# Questions on a minibinder for a putative chloride channel

The starting design is a helical minibinder of 73 residues that lays its third and fourth helices against a putative chloride channel protein from Flavobacteriaceae.

Target sequence, possibly one domain of the protein: MFVPLMLVAAISFAITKYYISHSIYTLKLAQRGELITHDKDKNVLMMLEIDKVVETNFIILKPEMKLREVLENAVAKSSRNHFPVVNKNDEFLGVIRLDDIRHMMFNTELYDKVDVQSLMHADAGIINYEEDTMNSIMEKFKTSGAWNLPVIKHGKYYGYISKSKLLTAYRRQLINVTH

Starting binder: EIYKIINQMSESELKKIAKELIKIAEKLAKKKGDKEDEEEVKEIKKLVDKGKNLKKVIFILLMFIEEVMFSDN

The two are predicted to dock like this:
Amino acid sequence: MFVPLMLVAAISFAITKYYISHSIYTLKLAQRGELITHDKDKNVLMMLEIDKVVETNFIILKPEMKLREVLENAVAKSSRNHFPVVNKNDEFLGVIRLDDIRHMMFNTELYDKVDVQSLMHADAGIINYEEDTMNSIMEKFKTSGAWNLPVIKHGKYYGYISKSKLLTAYRRQLINVTH
Amino acid sequence: EIYKIINQMSESELKKIAKELIKIAEKLAKKKGDKEDEEEVKEIKKLVDKGKNLKKVIFILLMFIEEVMFSDN
Repeated sequence: MFVPLMLVAAISFAITKYYISHSIYTLKLAQRGELITHDKDKNVLMMLEIDKVVETNFIILKPEMKLREVLENAVAKSSRNHFPVVNKNDEFLGVIRLDDIRHMMFNTELYDKVDVQSLMHADAGIINYEEDTMNSIMEKFKTSGAWNLPVIKHGKYYGYISKSKLLTAYRRQLINVTH
Repeated sequence: EIYKIINQMSESELKKIAKELIKIAEKLAKKKGDKEDEEEVKEIKKLVDKGKNLKKVIFILLMFIEEVMFSDN
């Protein structure tokens, strides 16, 4: 049996497990998140514009806001699952994810006791708008394991880049330049 | 590892793998119901049918499958 036939079988087996258990296939792909960093395709990634993949449609929170305000003014009014926390000087402080508050959102005793500062988390990395290239951004996603990273421009919060949107943009650019 | 195996394969073998991967990609796109993903798969299928740059086409297919599977998690 040739090695190429073993590869076809391995890929088919991993995809077939998708309906029963996708964890093994997903884990192998996640561990090999190097698919995007193939040497021959790095130039295509460098041609992507950061502004094309930056998302800015998030409701921004202040650290002094109480849980009540977060629920009424951000969670109830947004379809997004991320809420950036920014101080008075527009400096990025952290993020609150919907998953971080889901378990407490109906506990009304906490509404005026818990604030954004106590709930927020630091991201695993920061994208520098002026210094990072698309290649270094992808390396930051790879090394951090994060699915979303904040973009800082001139020391201030600029937006978020999702790994999913970045990979989609890159993949579609590869399709356009492939003959 | 995967890249080493793909780089050693003949064009005949690469085409067979690309055809299997495109079937998987079509099924995943339909299950998710995302119209943009379905259109993207149609464009990738055109590349498979041309038979050029099959190593890159397989890379594109693997990226697509990985993204859709992560989105479902």

On binder helix 3, Glu36, Asp37 and Glu40 form salt bridges with target Arg172, and Glu40 also pairs with target Arg171. On helix 4, Phe59, Ile60, Met63 and Phe64 cover a target surface made of Leu35, Tyr170, Arg171, Leu174 and Ile175.

All structures here come from modelling, and the effects on binding are predicted from them, not measured. Each variant is built on the running best and compared with it.

## The arginine pair and its hydrophobic neighbours

Problem: What follows from changing binder lysine 27 to glutamate and glutamate 40 to lysine?

Solution: Computed binding goes down. Lys27, on helix 2, has no stable partner, whereas Glu40 pairs with target Arg171 and Arg172. The variant cannot be placed reliably. Repulsion between Lys40 and the arginines is a plausible cause, though neither mutation is tested alone.

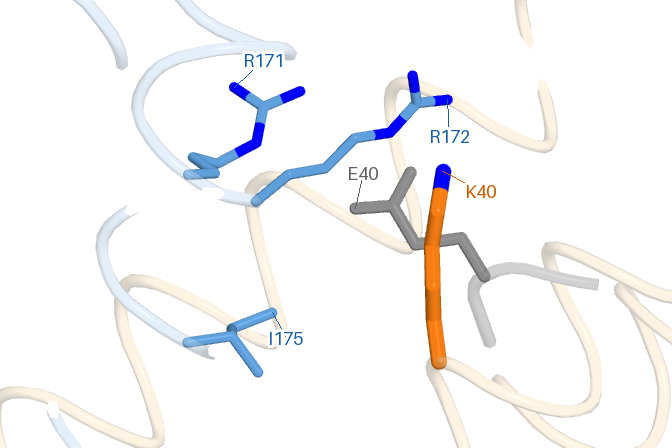
Glutamate 40 to lysine, with the old side chain gray, the new one orange, and target Arg171, Arg172 and Ile175 blue. The close-ups each come from a single predicted structure, whose polar contacts are dashed; the text follows the consensus of the predictions, so the two can differ.

Problem: How does phenylalanine 64 to valine fare on binder helix 4?

Solution: It underperforms in silico. Phe64 rests against target Arg171. The new arrangement is uncertain, but valine may be too short to replace a flat ring lying along an arginine.

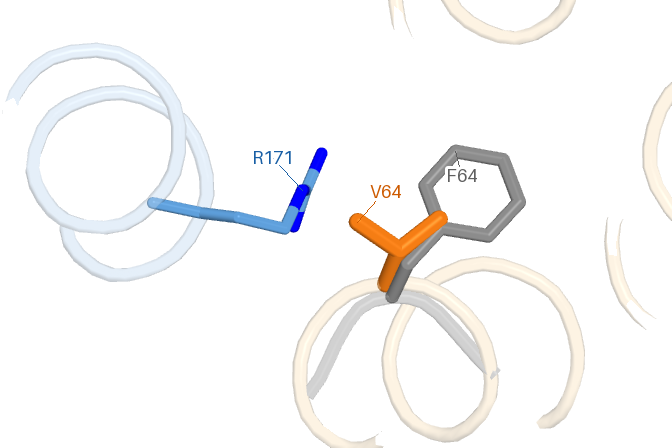
Phenylalanine 64 to valine, overlaid on the earlier pose beside target Arg171.

Problem: What about binder phenylalanine 59 to methionine, on the same helix?

Solution: This mutation is predicted to weaken binding. Phe59 sits against target Leu35 and Leu174, and the variant finds no convincing position. Methionine is also hydrophobic, so the ring's shape or rigidity may matter.

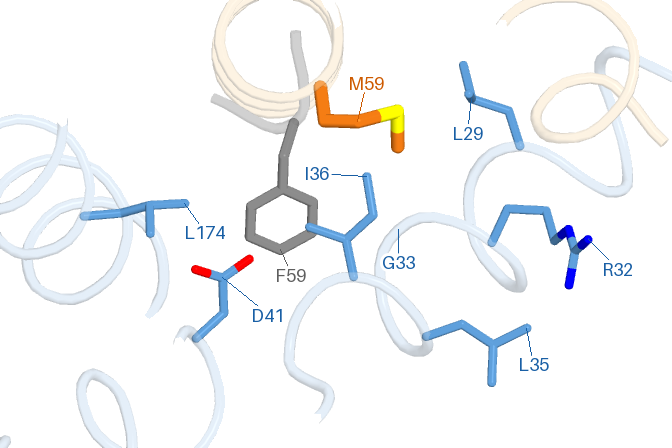
Phenylalanine 59 to methionine, among target residues including Leu35, Ile36 and Leu174.

## Along helix 4

Problem: Suppose we change binder lysine 31 to glutamate and methionine 69 to leucine?

Solution: The pair is predicted to be neutral and is not kept. Neither Lys31 on helix 2 nor Met69 on helix 4 touches the target consistently, which may explain the indifference, although the variant's placement is unresolved.

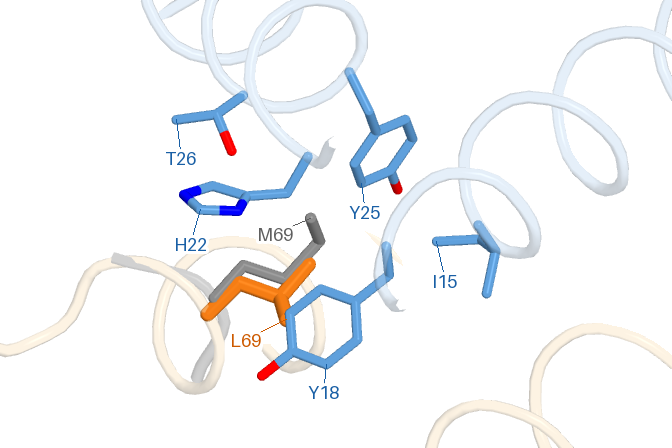
Methionine 69 to leucine, overlaid on the earlier pose near target Tyr18, His22 and Tyr25.

Problem: What happens when the binder takes glutamate 66 to valine and glutamate 67 to glutamine?

Solution: Computed binding stays about level, so the starting design remains the running best. Glu67 hydrogen-bonds to target Ser164, while Gln67 bonds to target Thr168 and Arg171 and leans on Leu167. Val66 gives up a faint contact with target Leu29, and as the binder shifts, its Phe59 leaves target Leu174. Gains and losses may cancel.

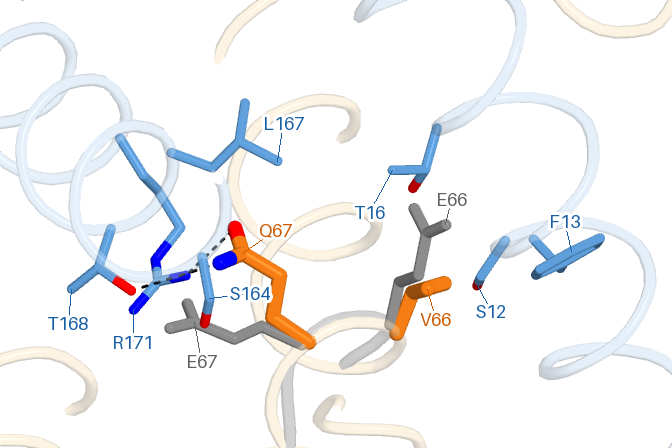
Glutamate 66 to valine and glutamate 67 to glutamine near target Ser164, Leu167, Thr168 and Arg171, with the old binder overlaid on the new pose.

Problem: Where do binder glutamate 13 to threonine and phenylalanine 70 to leucine lead?

Solution: Together they are predicted to be deleterious. Glu13, on helix 2, has no lasting contact, and Phe70, on helix 4, only grazes target Trp147. With no trustworthy model of the variant complex, these contacts leave the loss unexplained.

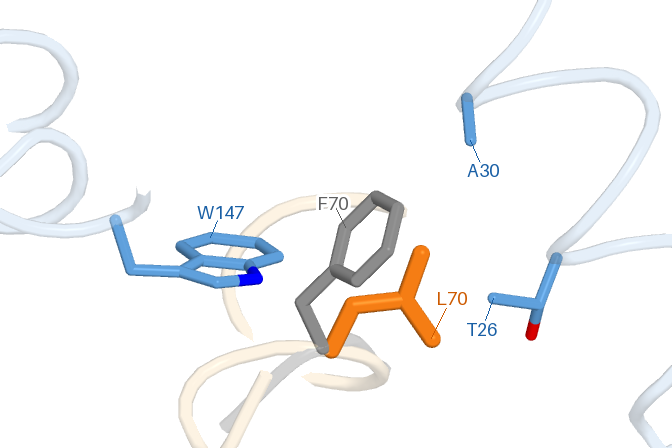
Phenylalanine 70 to leucine, overlaid on the earlier pose near target Thr26, Ala30 and Trp147.

Problem: What does binder glutamate 67 to glutamine do alone?

Solution: It is predicted to strengthen binding, and the variant becomes the running best. The binder shifts, again trading its bond to target Ser164 for bonds to Thr168 and Arg171 and packing against Leu167. An amide can both donate and accept hydrogen bonds, which may suit this polar patch. The comparison suggests that Val66 offsets this benefit in the earlier pair.

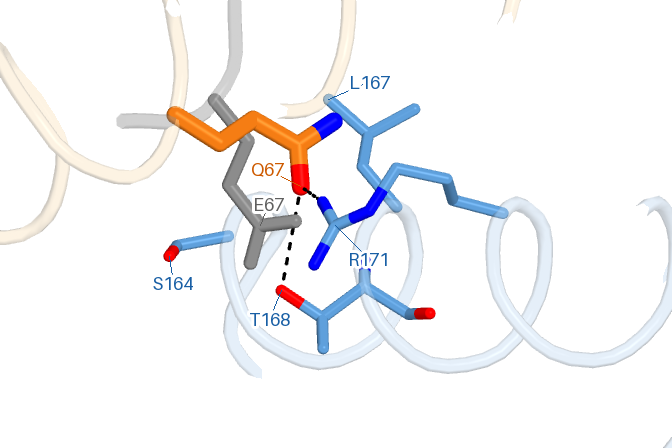
Glutamate 67 to glutamine, with target Ser164, Leu167, Thr168 and Arg171.

Problem: How does the binder respond to phenylalanine 64 to tyrosine with glutamine 67 to leucine?

Solution: Computed binding goes down sharply, and no dependable pose emerges. Leucine cannot make Gln67's hydrogen bonds to target Thr168 and Arg171, while tyrosine adds a hydroxyl to the ring beside that arginine. Either or both could be responsible.

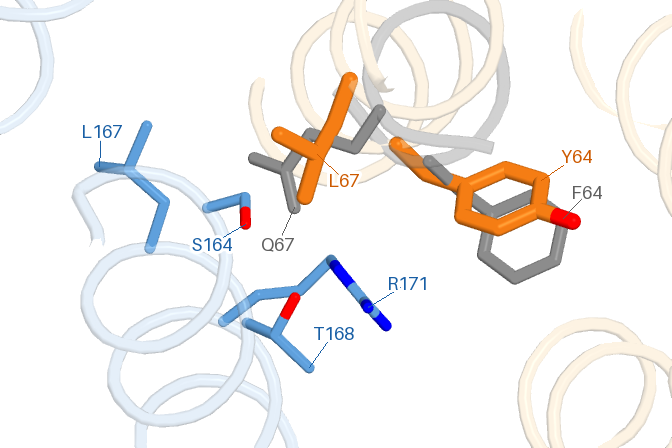
Phenylalanine 64 to tyrosine and glutamine 67 to leucine, with target Ser164, Leu167, Thr168 and Arg171.

Problem: And binder phenylalanine 59 to histidine?

Solution: The variant underperforms in silico. In the running best, Phe59 lies against target Leu174; where histidine would lie is unclear. Since both a polar ring and flexible methionine fall short, this site seems to prefer a large nonpolar ring.

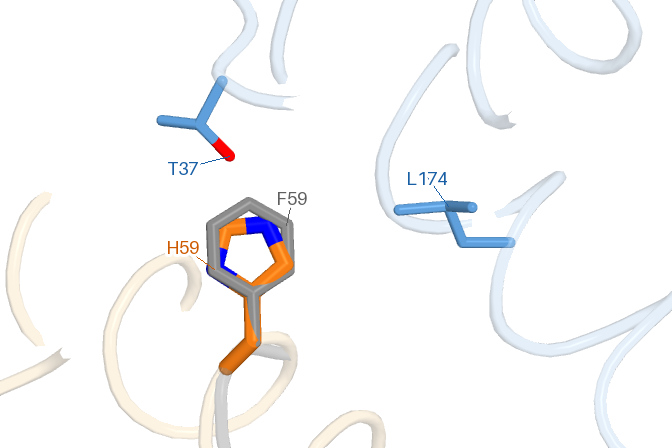
Phenylalanine 59 to histidine, overlaid on the earlier pose near target Thr37 and Leu174.

## The binder's tail and the helices before it

Problem: What comes of binder methionine 69 to leucine plus serine 71 to tyrosine?

Solution: Computed binding goes up, and both mutations are carried forward. The pose shifts, with position 69 still lacking a steady partner. In the tail loop, Ser71 has none either, but Tyr71 reaches target Trp147 and Leu167. A broad ring could suit that hydrophobic surface, although this variant cannot divide the credit.

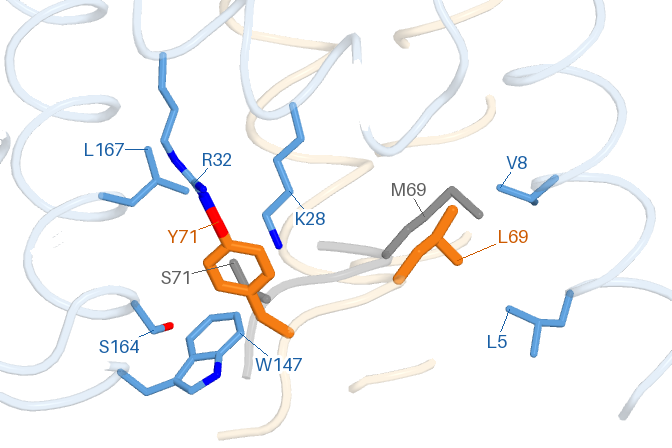
Methionine 69 to leucine and serine 71 to tyrosine, with target residues including Trp147, Ser164 and Leu167.

Problem: What should we expect from binder isoleucine 2 to arginine and phenylalanine 64 to glutamine?

Solution: They are predicted to be strongly deleterious. Ile2, on helix 1, merely brushes target Ile20 and His22, whereas Phe64 covers target Arg171. The variant has no clear placement. Losing the ring is a suspect, given the valine result, but the new arginine may also contribute.

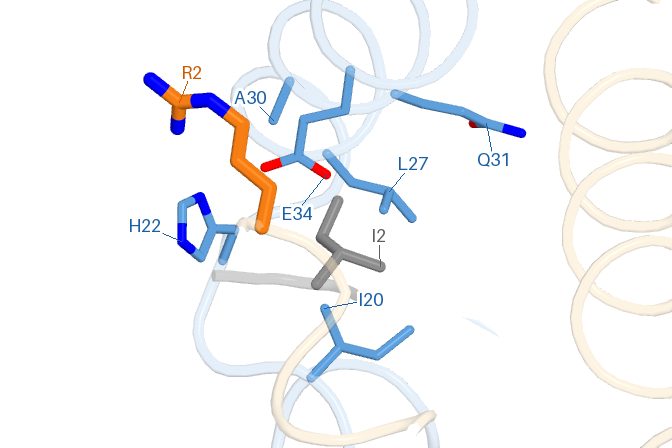
Isoleucine 2 to arginine, overlaid on the earlier pose near target residues including Ile20 and His22.

Problem: How do binder isoleucine 17 to tryptophan and aspartate 72 to proline play out?

Solution: This variant outperforms the running best in silico and replaces it. The binder repositions, and on helix 2, Trp17 loses the contact Ile17 makes with target Tyr19. In the tail, Pro72 settles against target Trp147, whereas Asp72 has no regular partner. Proline often stacks well on aromatic rings, but neither mutation's share is isolated.

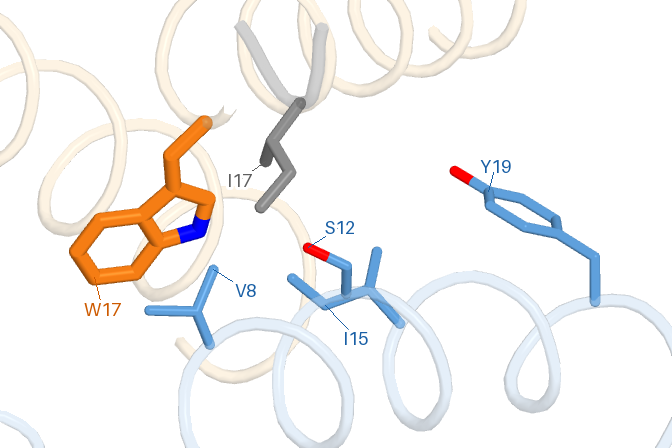
Isoleucine 17 to tryptophan, with target Val8, Ser12, Ile15 and Tyr19.

Problem: What is the effect of binder phenylalanine 70 to methionine?

Solution: It is predicted to weaken binding. Phe70's light touch on target Trp147 disappears and the pose changes, separating binder Tyr71 from target Leu167 and binder Pro72 from Trp147. Phe70 may help position the tail, which would also fit the earlier loss in the variant carrying Leu70.

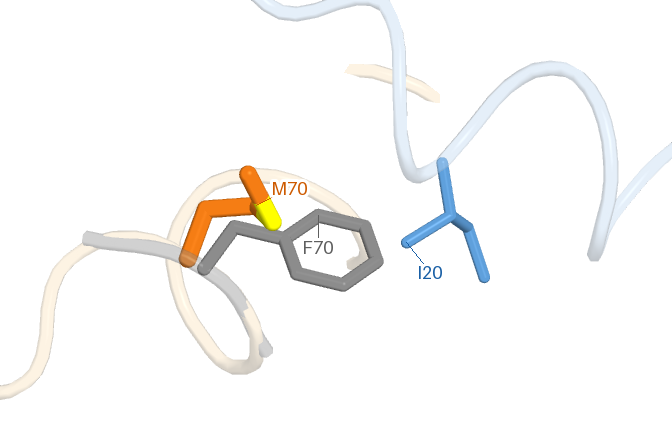
Phenylalanine 70 to methionine near target Ile20, with the old binder overlaid on the new pose.

Problem: On binder helix 3, what about glutamate 40 to tyrosine?

Solution: Computed binding goes down steeply. Tyrosine keeps the packing against target Arg171, Arg172 and Ile175 and bonds to Arg171's backbone, but both of Glu40's salt bridges vanish. As the binder moves, its Asp37 switches from target Arg172 to Arg171, its Ile60 leaves Arg171, and its Glu43 meets target Ile175. The new contacts apparently cannot replace the negative charge.

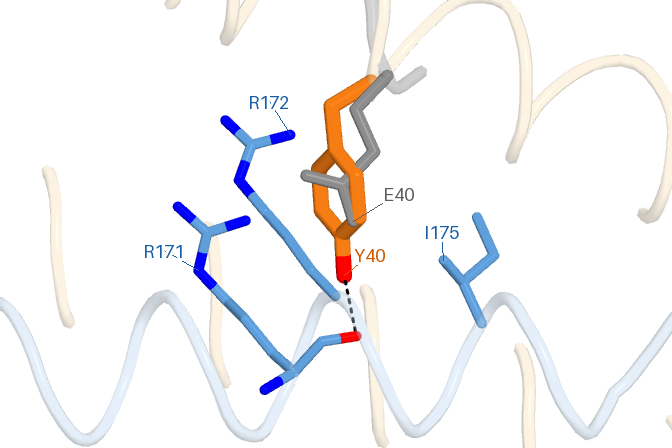
Glutamate 40 to tyrosine, with target Arg171, Arg172 and Ile175.

Problem: What if we return binder tyrosine 71 to serine?

Solution: The reversal is predicted to be deleterious, so Tyr71 stays. Its packing against target Trp147, Lys163, Ser164 and Leu167 gives way to a hydrogen bond with Ser164, and binder Met63 shifts off target Leu35. This isolates tyrosine's contribution, which probably comes from the surface its ring covers.

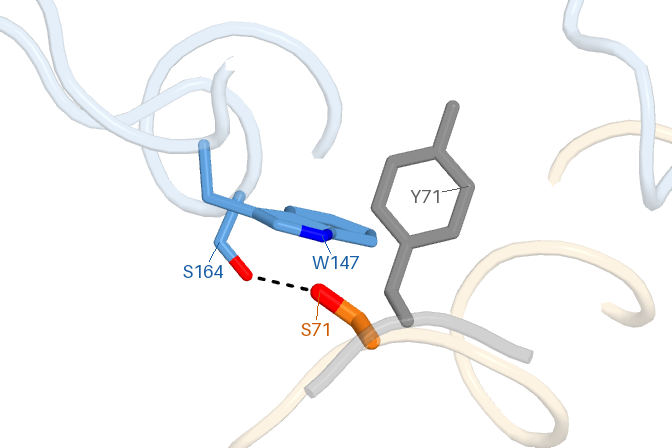
Tyrosine 71 to serine near target Trp147 and Ser164, with the old binder overlaid on the new pose.

## The whole interface

The overall best design carries isoleucine 17 to tryptophan, glutamate 67 to glutamine, methionine 69 to leucine, serine 71 to tyrosine and aspartate 72 to proline. It far outperforms the start in silico, with moderate confidence in its modelled interface.

Final binder: EIYKIINQMSESELKKWAKELIKIAEKLAKKKGDKEDEEEVKEIKKLVDKGKNLKKVIFILLMFIEQVLFYPN

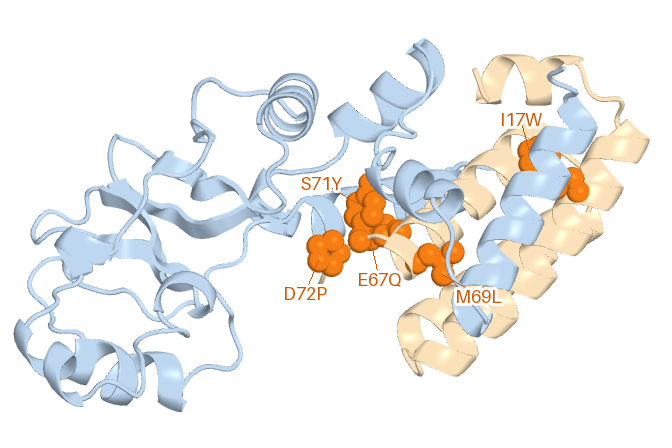
The final complex, with the target pale blue, the binder pale orange and side chains that differ from the start as orange spheres.

What does this target want from a binder? The predictions favor an acidic residue at binder position 40, facing target Arg171 and Arg172, and a hydrophobic face on helix 4, with phenylalanines at 59 and 64 flanking the unvaried Ile60 and Met63. They favor a hydrogen-bonding amide at 67, near target Ser164, Thr168 and Arg171, and an aromatic side chain at 71 against target Trp147 and Leu167. Binder Phe70 appears to support that tail, and Pro72 fits there, though its individual value is untested. They disfavor removing the charge at 40, replacing the phenylalanines with smaller, more flexible or more polar side chains, and shrinking Tyr71.